# A nanobody against a Cro/C1-type helix-turn-helix protein

The surface covered by this nanobody was a largely helical patch of hydrophobic side chains, bordered by charged and polar ones. It belonged to a Cro/C1-type HTH DNA-binding domain-containing protein from Eubacteriales.

Target sequence: MKNKVISINDYGKVRITLKNVMDKQKISRNALARAINARFEVIDKWYNGNVEKIDADVLARICFVLECAPADIIHYEPTNNID

Starting nanobody: QWQLVESGGGLVQAGGSLRLSCTASGFLDDLFEVGWYRQTAGNEREWVAAIYPGDRTKYADSVKGRFTISRDNAKNTVYLQMNSLKPEDTAVYYCAARGFVGDYPTEIVEYWGQGTPVTVSS

This is the structural model for those sequences.
């Protein structure tokens, strides 16, 4: 019999891959922030994957300008179960 | 208030070239689309070409391979290089731009230039 140790984030995490889409399109963080009328810090957080709450309107403007879908930049990464 | 000013239009013989310029009063980086439209008398404006963030470009089928859109952010200017011109390219050419403004709800606004006439003689 094993005791399970449950730690923070055992249910997986969300990965933001906006950086990959932007790098493919050769668009800088400053250029995207300005194109969607957002502060640089907003895009910088998305680019570095430091977004814990997703603003739906920011997401829509990003997708509109980059011509991509939310699924191209937001991914759920499950983790292995702890036995 | 954005202003767009076109220049470079004129009269040219078929097979010739012209370069149109569109100079903006603000920074091009604050816009998500800058492009060119054209209009002949009695017809609707026809989309020609556009440039997007990251210098991604799109062209109408009727001008692919003959026209090139580009920009110079330092001069806040977008160019339309028109080569191998045909009489069918005769029109008034308009620069247009779109950007986001305001807070939630965010709005899209369109800005238009005055137009620059282009005549291609046969």
């Amino acid at each position: 019999m094993k005791n399970k140790v449950i730690s923070i984030n055992d249910y997986g995490k969300v990965r933001i891959t906006l950086k990959n889409v932007m790098d493919k399109q050769k668009i800088s963080r400053n250029a995207l922030a300005r194109a969607i009328n957002a502060r640089f810090e907003v895009i910088d957080k998305w680019y570095n994957g430091n977004v814990e709450k997703i603003d739906a309107d920011v997401l829509a403007r990003i997708c509109f300008v980059l011509e991509c879908a939310p699924a191209d930049i937001i991914h759920y990464e499950p983790t292995n179960n702890i036995d | 208030q954005w202003q767009l000013v076109e220049s470079g239009g004129g009269l040219v013989q078929a097979g010739g070239s012209l370069r149109l310029s569109c100079t903006a009063s603000g920074f091009l980086d604050d816009l998500f689309e800058v492009g060119w439209y054209r209009q002949t008398a009695g017809n609707e404006r026809e989309w020609v070409a556009a440039i997007y963030p990251g210098d991604r470009t799109k062209y109408a089928d009727s001008v692919k391979g003959r026209f090139t859109i580009s920009r110079d952010n330092a001069k806040n200017t977008v160019y339309l290089q028109m080569n191998s011109l045909k009489p069918e390219d005769t029109a008034v050419y308009y620069c247009a731009a779109r950007g986001f403004v305001g807070d939630y709800p965010t709005e899209i606004v369109e800005y238009w230039g005055q137009g620059t006439p282009v005549t291609v003689s046969s």

Every structure here was modeled, and every statement about binding is a prediction from those models, not a measurement. Residues are numbered sequentially along each chain, not by an antibody scheme.

At the start, the binder's CDR1 loop touched target Arg34, Phe64 and Val65. CDR2 lay over target Ile27, Ala35, Val65 and Glu67, while CDR3 reached target Ile36, Asn37, Asp57, Arg61 and Phe64. Each candidate was made from, and compared with, the best design so far.

## The polar border

Thr106→Asp, in CDR3, made predicted binding much weaker. The threonine had hydrogen-bonded to target Asp57 and rested against Arg61, whereas the candidate could not be placed reliably on the target. A carboxylate here probably repelled Asp57, despite the nearby arginine.

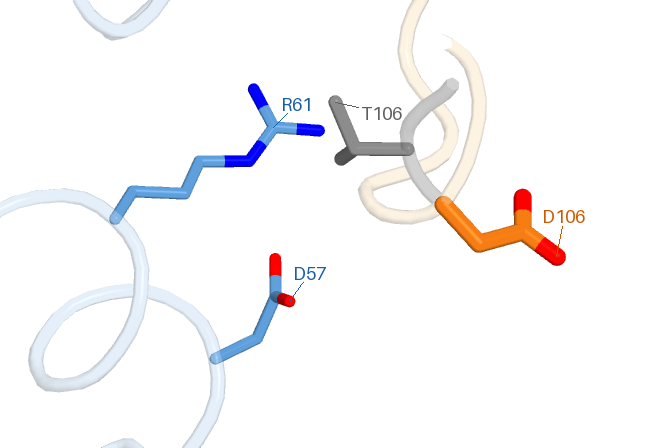
Thr106→Asp beside target Asp57 and Arg61, with the old side chain gray, the new one orange and target residues blue. In every panel, a dashed line is a polar contact in that particular model; a bond that most other predictions lack is treated as absent in the text.

With Asp55→Ile, in CDR2, predicted affinity rose. The aspartate had made no lasting contact, but isoleucine lay against target Gln25 and Lys26, and its backbone hydrogen-bonded to that of Gln25. Long polar side chains have carbon-rich stems, which may explain why a hydrophobic neighbor suited them. This candidate became the best design so far.

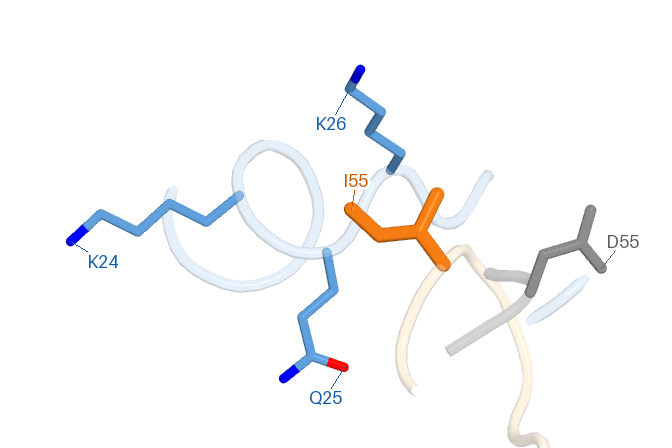
Asp55→Ile with target Lys24, Gln25 and Lys26.

Asp29→Leu, in CDR1, was predicted to impair binding severely. Aspartate had both leaned on target Arg34 and formed a salt bridge with it, and with leucine no dependable complex emerged. Leucine has a similar branched shape but no charge, suggesting that shape alone was insufficient here.

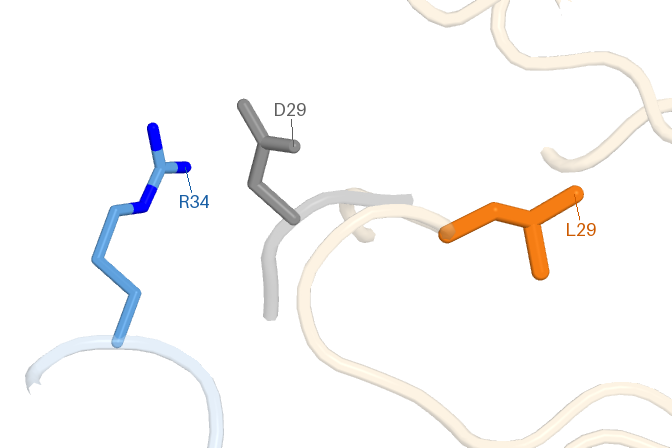
Asp29→Leu near target Arg34, with the candidate superimposed on the earlier design's pose.

## The hydrophobic patch and its flanks

The CDR1 substitution Phe32→Tyr left predicted affinity about the same. Either ring sat against target Phe64 and Val65, so the added hydroxyl apparently offered little. The binder kept Phe32.

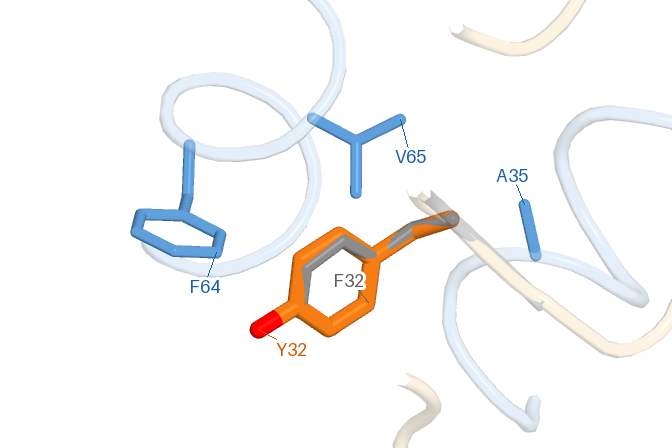
Phe32→Tyr with target Ala35, Phe64 and Val65.

Gly54→Tyr, in CDR2, was predicted to destabilize the complex greatly. Glycine had only grazed target Gln25, Lys26 and Ile27, and the tyrosine candidate had no convincing placement. A bulky ring with a polar tip may have been hard to accommodate in this loop.

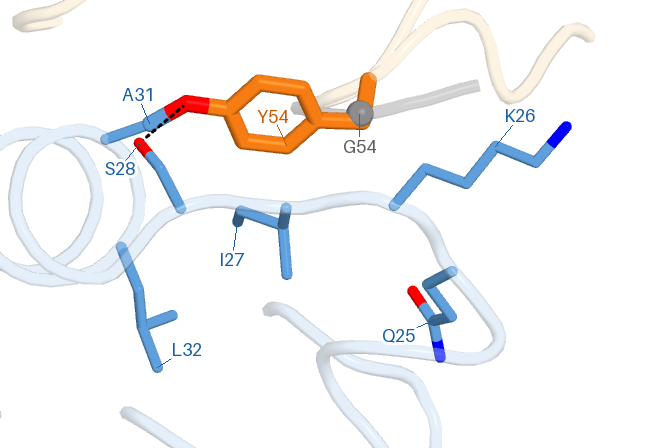
Gly54→Tyr among target Gln25, Lys26, Ile27, Ser28, Ala31 and Leu32.

Predicted affinity fell steeply with Phe27→Tyr/Ile55→Asp/Lys58→His/Gly102→Gln, and the binding geometry became uncertain. Binder Phe27 had brushed target Arg34, Lys58 had paired with target Glu67, and the Gly102 backbone had hydrogen-bonded to target Asn37. Giving up Ile55 and its contacts with target Gln25 and Lys26 probably contributed, but the other effects could not be separated.

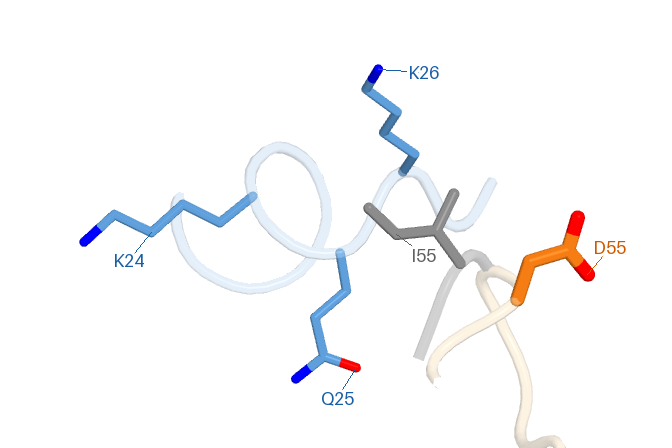
Ile55→Asp near target Lys24, Gln25 and Lys26, overlaid on the earlier design's pose.

Pro53→Ile, in CDR2, was predicted to be harmless, with no clear benefit. Isoleucine retained proline's contacts with target Ile27, Ala35 and Val65 and also reached Leu32. An aliphatic side chain matched these neighbors, yet the added contact did not translate into a predicted gain. Pro53 stayed in the best design so far.

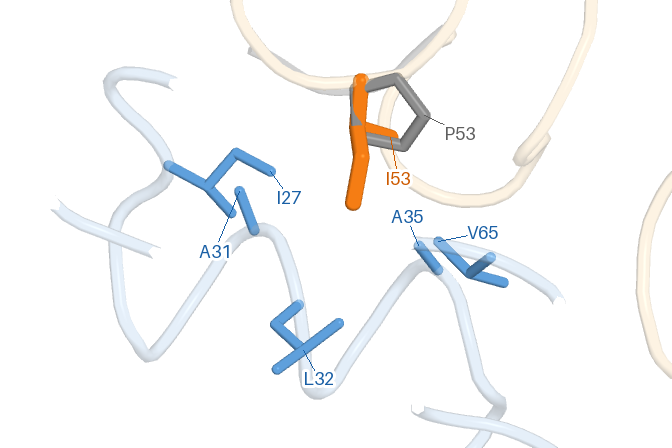
Pro53→Ile among target Ile27, Ala31, Leu32, Ala35 and Val65.

For Phe27→Gln/Asp29→Glu/Arg56→Asn/Thr106→Glu, predicted binding was far weaker, and no trustworthy arrangement was found. Binder Phe27 and Asp29 had faced target Arg34, Thr106 had touched target Arg61, and Arg56 had bonded to target Glu67 and the Val65 backbone. Removing a positive charge near Glu67 or again placing an acid at binder position 106 could each have been costly.

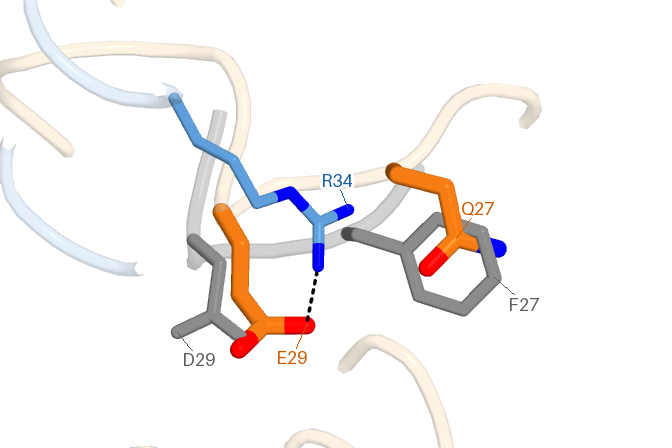
Asp29→Glu and Phe27→Gln beside target Arg34.

Phe32→Met/Gly54→Met/Arg56→His/Lys58→Tyr was predicted to be very harmful. It removed the ring lying on target Phe64 and Val65, enlarged the glycine beside target Ile27, and replaced both salt-bridge partners of target Glu67. The lost charge pairing was a plausible cause, although without a reliable model or separate substitutions it remained a guess.

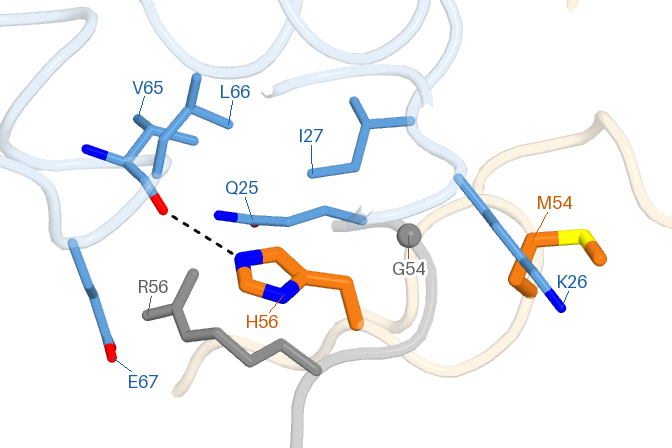
Arg56→His and Gly54→Met with target Gln25 to Ile27 and Val65 to Glu67.

Phe27→Asp/Gly54→Phe made little difference to predicted binding and was not carried forward. Binder Asp27 turned a glancing contact with target Arg34 into a salt bridge, and Phe54 settled against target Ile27, Ala31, Leu32, Val65 and Leu66. Binder Arg56 and Phe100 also gained hydrogen bonds, to target Leu66 and Asn37 respectively.

However, binder Phe32 left target Val65, Pro53 left target Ile27, and Ile55 lost its backbone bond to target Gln25, so gains and losses seemed to cancel. The contrast with Gly54→Tyr could have reflected either the absent hydroxyl or compensation by Asp27.

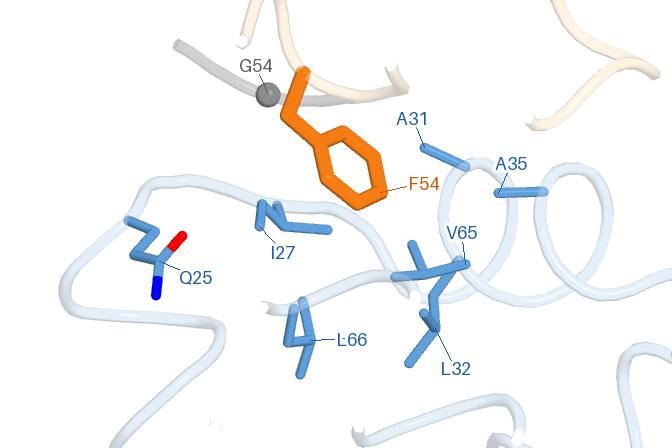
Gly54→Phe among target Gln25, Ile27, Ala31, Leu32, Ala35, Val65 and Leu66.

## Across the three binding loops

Asp30→Gly/Pro53→Ile/Ile55→Val/Thr106→Phe was predicted to improve binding and became the best design so far. Gly30 gave up a salt bridge to target Arg34, Ile53 again reached target Leu32, and Val55 preserved the contacts with target Gln25 and Lys26. Phe106 touched target Asn37 as well as Arg61. Aromatic rings often lie favorably against amide and guanidinium groups, but this comparison alone could not assign credit.

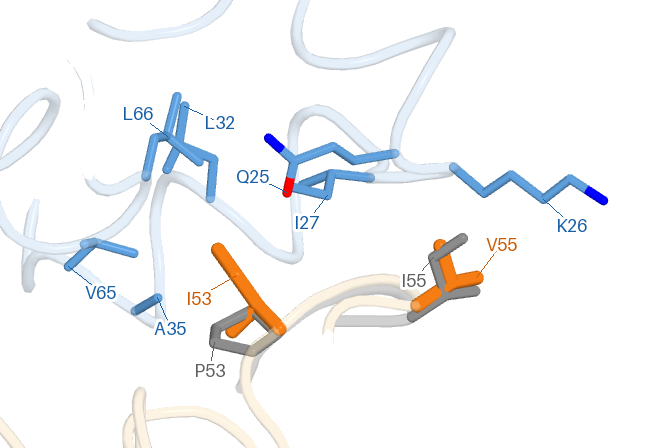
Pro53→Ile and Ile55→Val with target Gln25 to Ile27, Leu32, Ala35, Val65 and Leu66.

With Gly30→Gln/Phe32→Val/Val101→Gly/Gly102→Lys, predicted affinity fell sharply. Binder Gln30 rested on target Arg34, Val32 still met target Phe64 and Val65, and the backbone hydrogen bond to target Asn37 moved from position 102 to 101. These modest contact changes did not explain so large a drop.

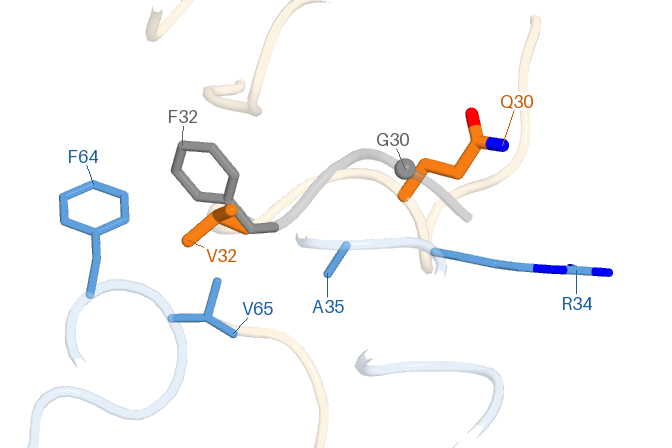
Phe32→Val and Gly30→Gln with target Arg34, Ala35, Phe64 and Val65.

Glu33→Trp/Tyr52→Leu/Gly99→Arg/Glu107→Asp, spread over all three loops, was predicted to destabilize the complex severely. None of the original residues had touched the target consistently, yet the candidate could not be positioned with confidence. Direct contacts offered no explanation, though some of these residues may have supported the loops' shapes.

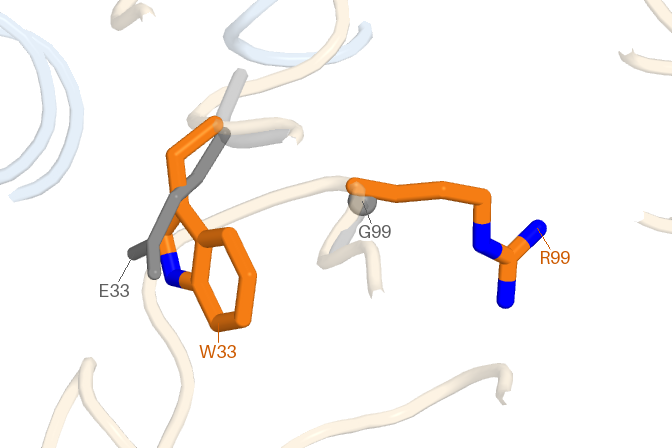
Gly99→Arg and Glu33→Trp overlaid on the earlier design's pose, with no target residue near enough to draw.

Gly30→Asp/Val55→Ile gave stronger predicted binding, and both substitutions were kept. Where glycine had only skimmed the target, Asp30 regained its salt bridge with Arg34, while binder Asp29 lost its own. Ile55 had the same partners as valine. A better-placed charge, a little more hydrophobic surface, or both could have been responsible.

This design differed from the earlier Pro53→Ile candidate only by Thr106→Phe. Since that candidate had merely matched a design now surpassed, the comparison pointed to a predicted benefit from Phe106.

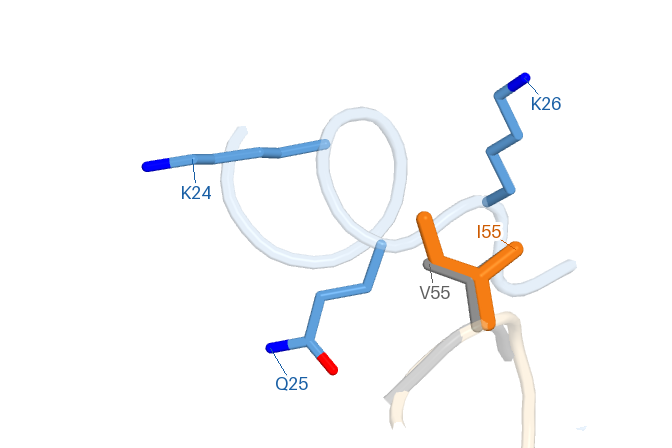
Val55→Ile beside target Lys24, Gln25 and Lys26.

## Against the target's helices

Asp29→Ser/Ile53→Met was predicted to impair binding greatly, leaving no credible bound model. Binder Asp29 had lain against target Ala31 and Arg34 and shared a backbone hydrogen bond with Ala35. Ile53 had nestled among target Ile27, Leu32, Ala35 and Val65. Serine's smaller, uncharged side chain or methionine's longer, more flexible one may have disturbed that fit.

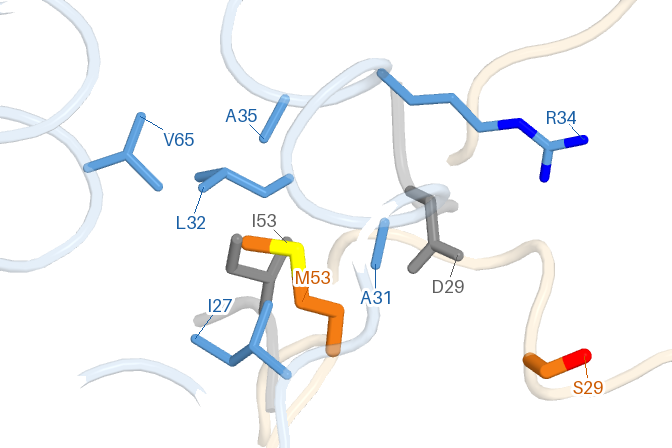
Ile53→Met and Asp29→Ser with target Ile27, Ala31, Leu32, Arg34, Ala35 and Val65.

Predicted binding was much weaker after Phe100→Gly/Phe106→Leu, in CDR3. Phe100 had covered target Ile36, Arg61 and Phe64, whereas glycine scarcely reached Asn37. Leu106 held on to target Arg61 but not Asn37, and binder Asp29 lost its backbone bond to target Ala35. Removing the two rings probably left much of this surface uncovered, although their separate costs were unknown.

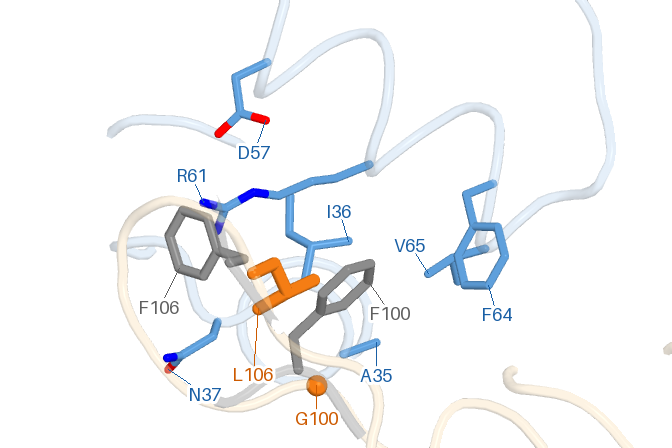
Phe100→Gly and Phe106→Leu with target residues including Ile36, Asn37, Arg61 and Phe64.

Ile53→Phe was predicted to be strongly harmful. Isoleucine had fitted between target Ile27, Leu32, Ala35 and Val65, but phenylalanine yielded no well-defined complex. Since proline and isoleucine were both tolerated and the methionine-containing candidate fared poorly, this hollow probably had room only for compact side chains.

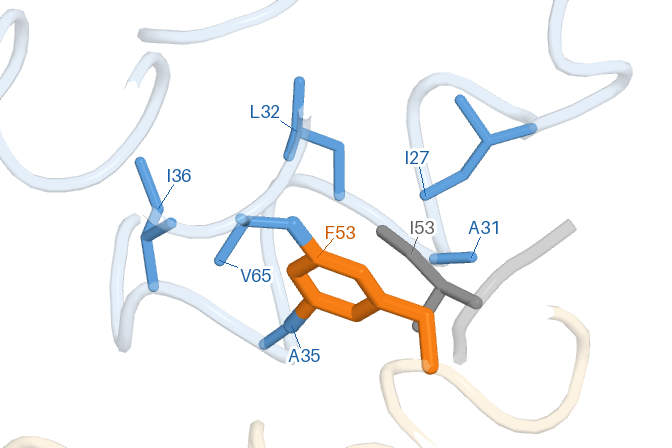
Ile53→Phe among target Ile27, Ala31, Leu32, Ala35, Ile36 and Val65.

## The interface as a whole

The best design overall was the Gly30→Asp/Val55→Ile candidate. Its net changes from the start were Pro53→Ile/Asp55→Ile/Thr106→Phe, its predicted binding was far stronger, and its interface was modeled with confidence.

Final nanobody: QWQLVESGGGLVQAGGSLRLSCTASGFLDDLFEVGWYRQTAGNEREWVAAIYIGIRTKYADSVKGRFTISRDNAKNTVYLQMNSLKPEDTAVYYCAARGFVGDYPFEIVEYWGQGTPVTVSS

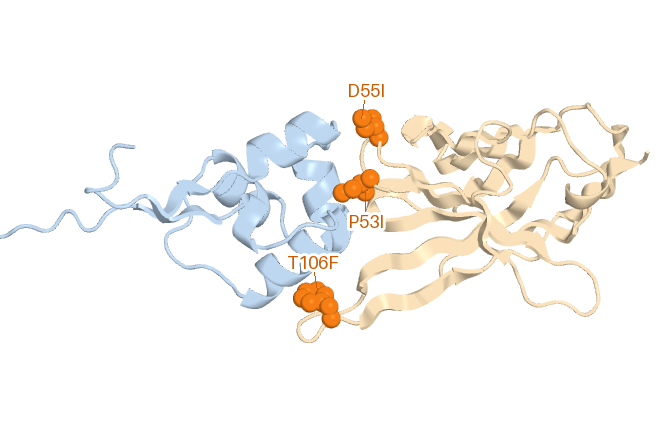
The final complex, with the target pale blue, the binder pale orange and side chains that differ from the start as orange spheres.

The predictions favored hydrophobic cover for the target's helices. That meant a compact residue at binder position 53, Phe or Tyr at 32 against target Phe64 and Val65, and phenylalanines at 100 and 106 around target Arg61. At the edge, they favored a branched aliphatic residue at binder position 55, against target Gln25 and Lys26.

The preferred design also matched the border's charges, with binder Asp29 and Asp30 beside target Arg34, and binder Arg56 and Lys58 paired with target Glu67. The backbone of binder Gly102 bonded to target Asn37. Binder Tyr104 and Ile108 touched target Asp57 and Phe64 respectively, but were never varied.

The predictions argued against an acid at binder position 106, aspartate at 55, leucine at 29, phenylalanine at 53 and tyrosine at 54. On the less specific evidence of combined substitutions, they also disfavored stripping the CDR3 phenylalanines, removing the basic partners of target Glu67, and remodeling several loop residues that lay away from the target.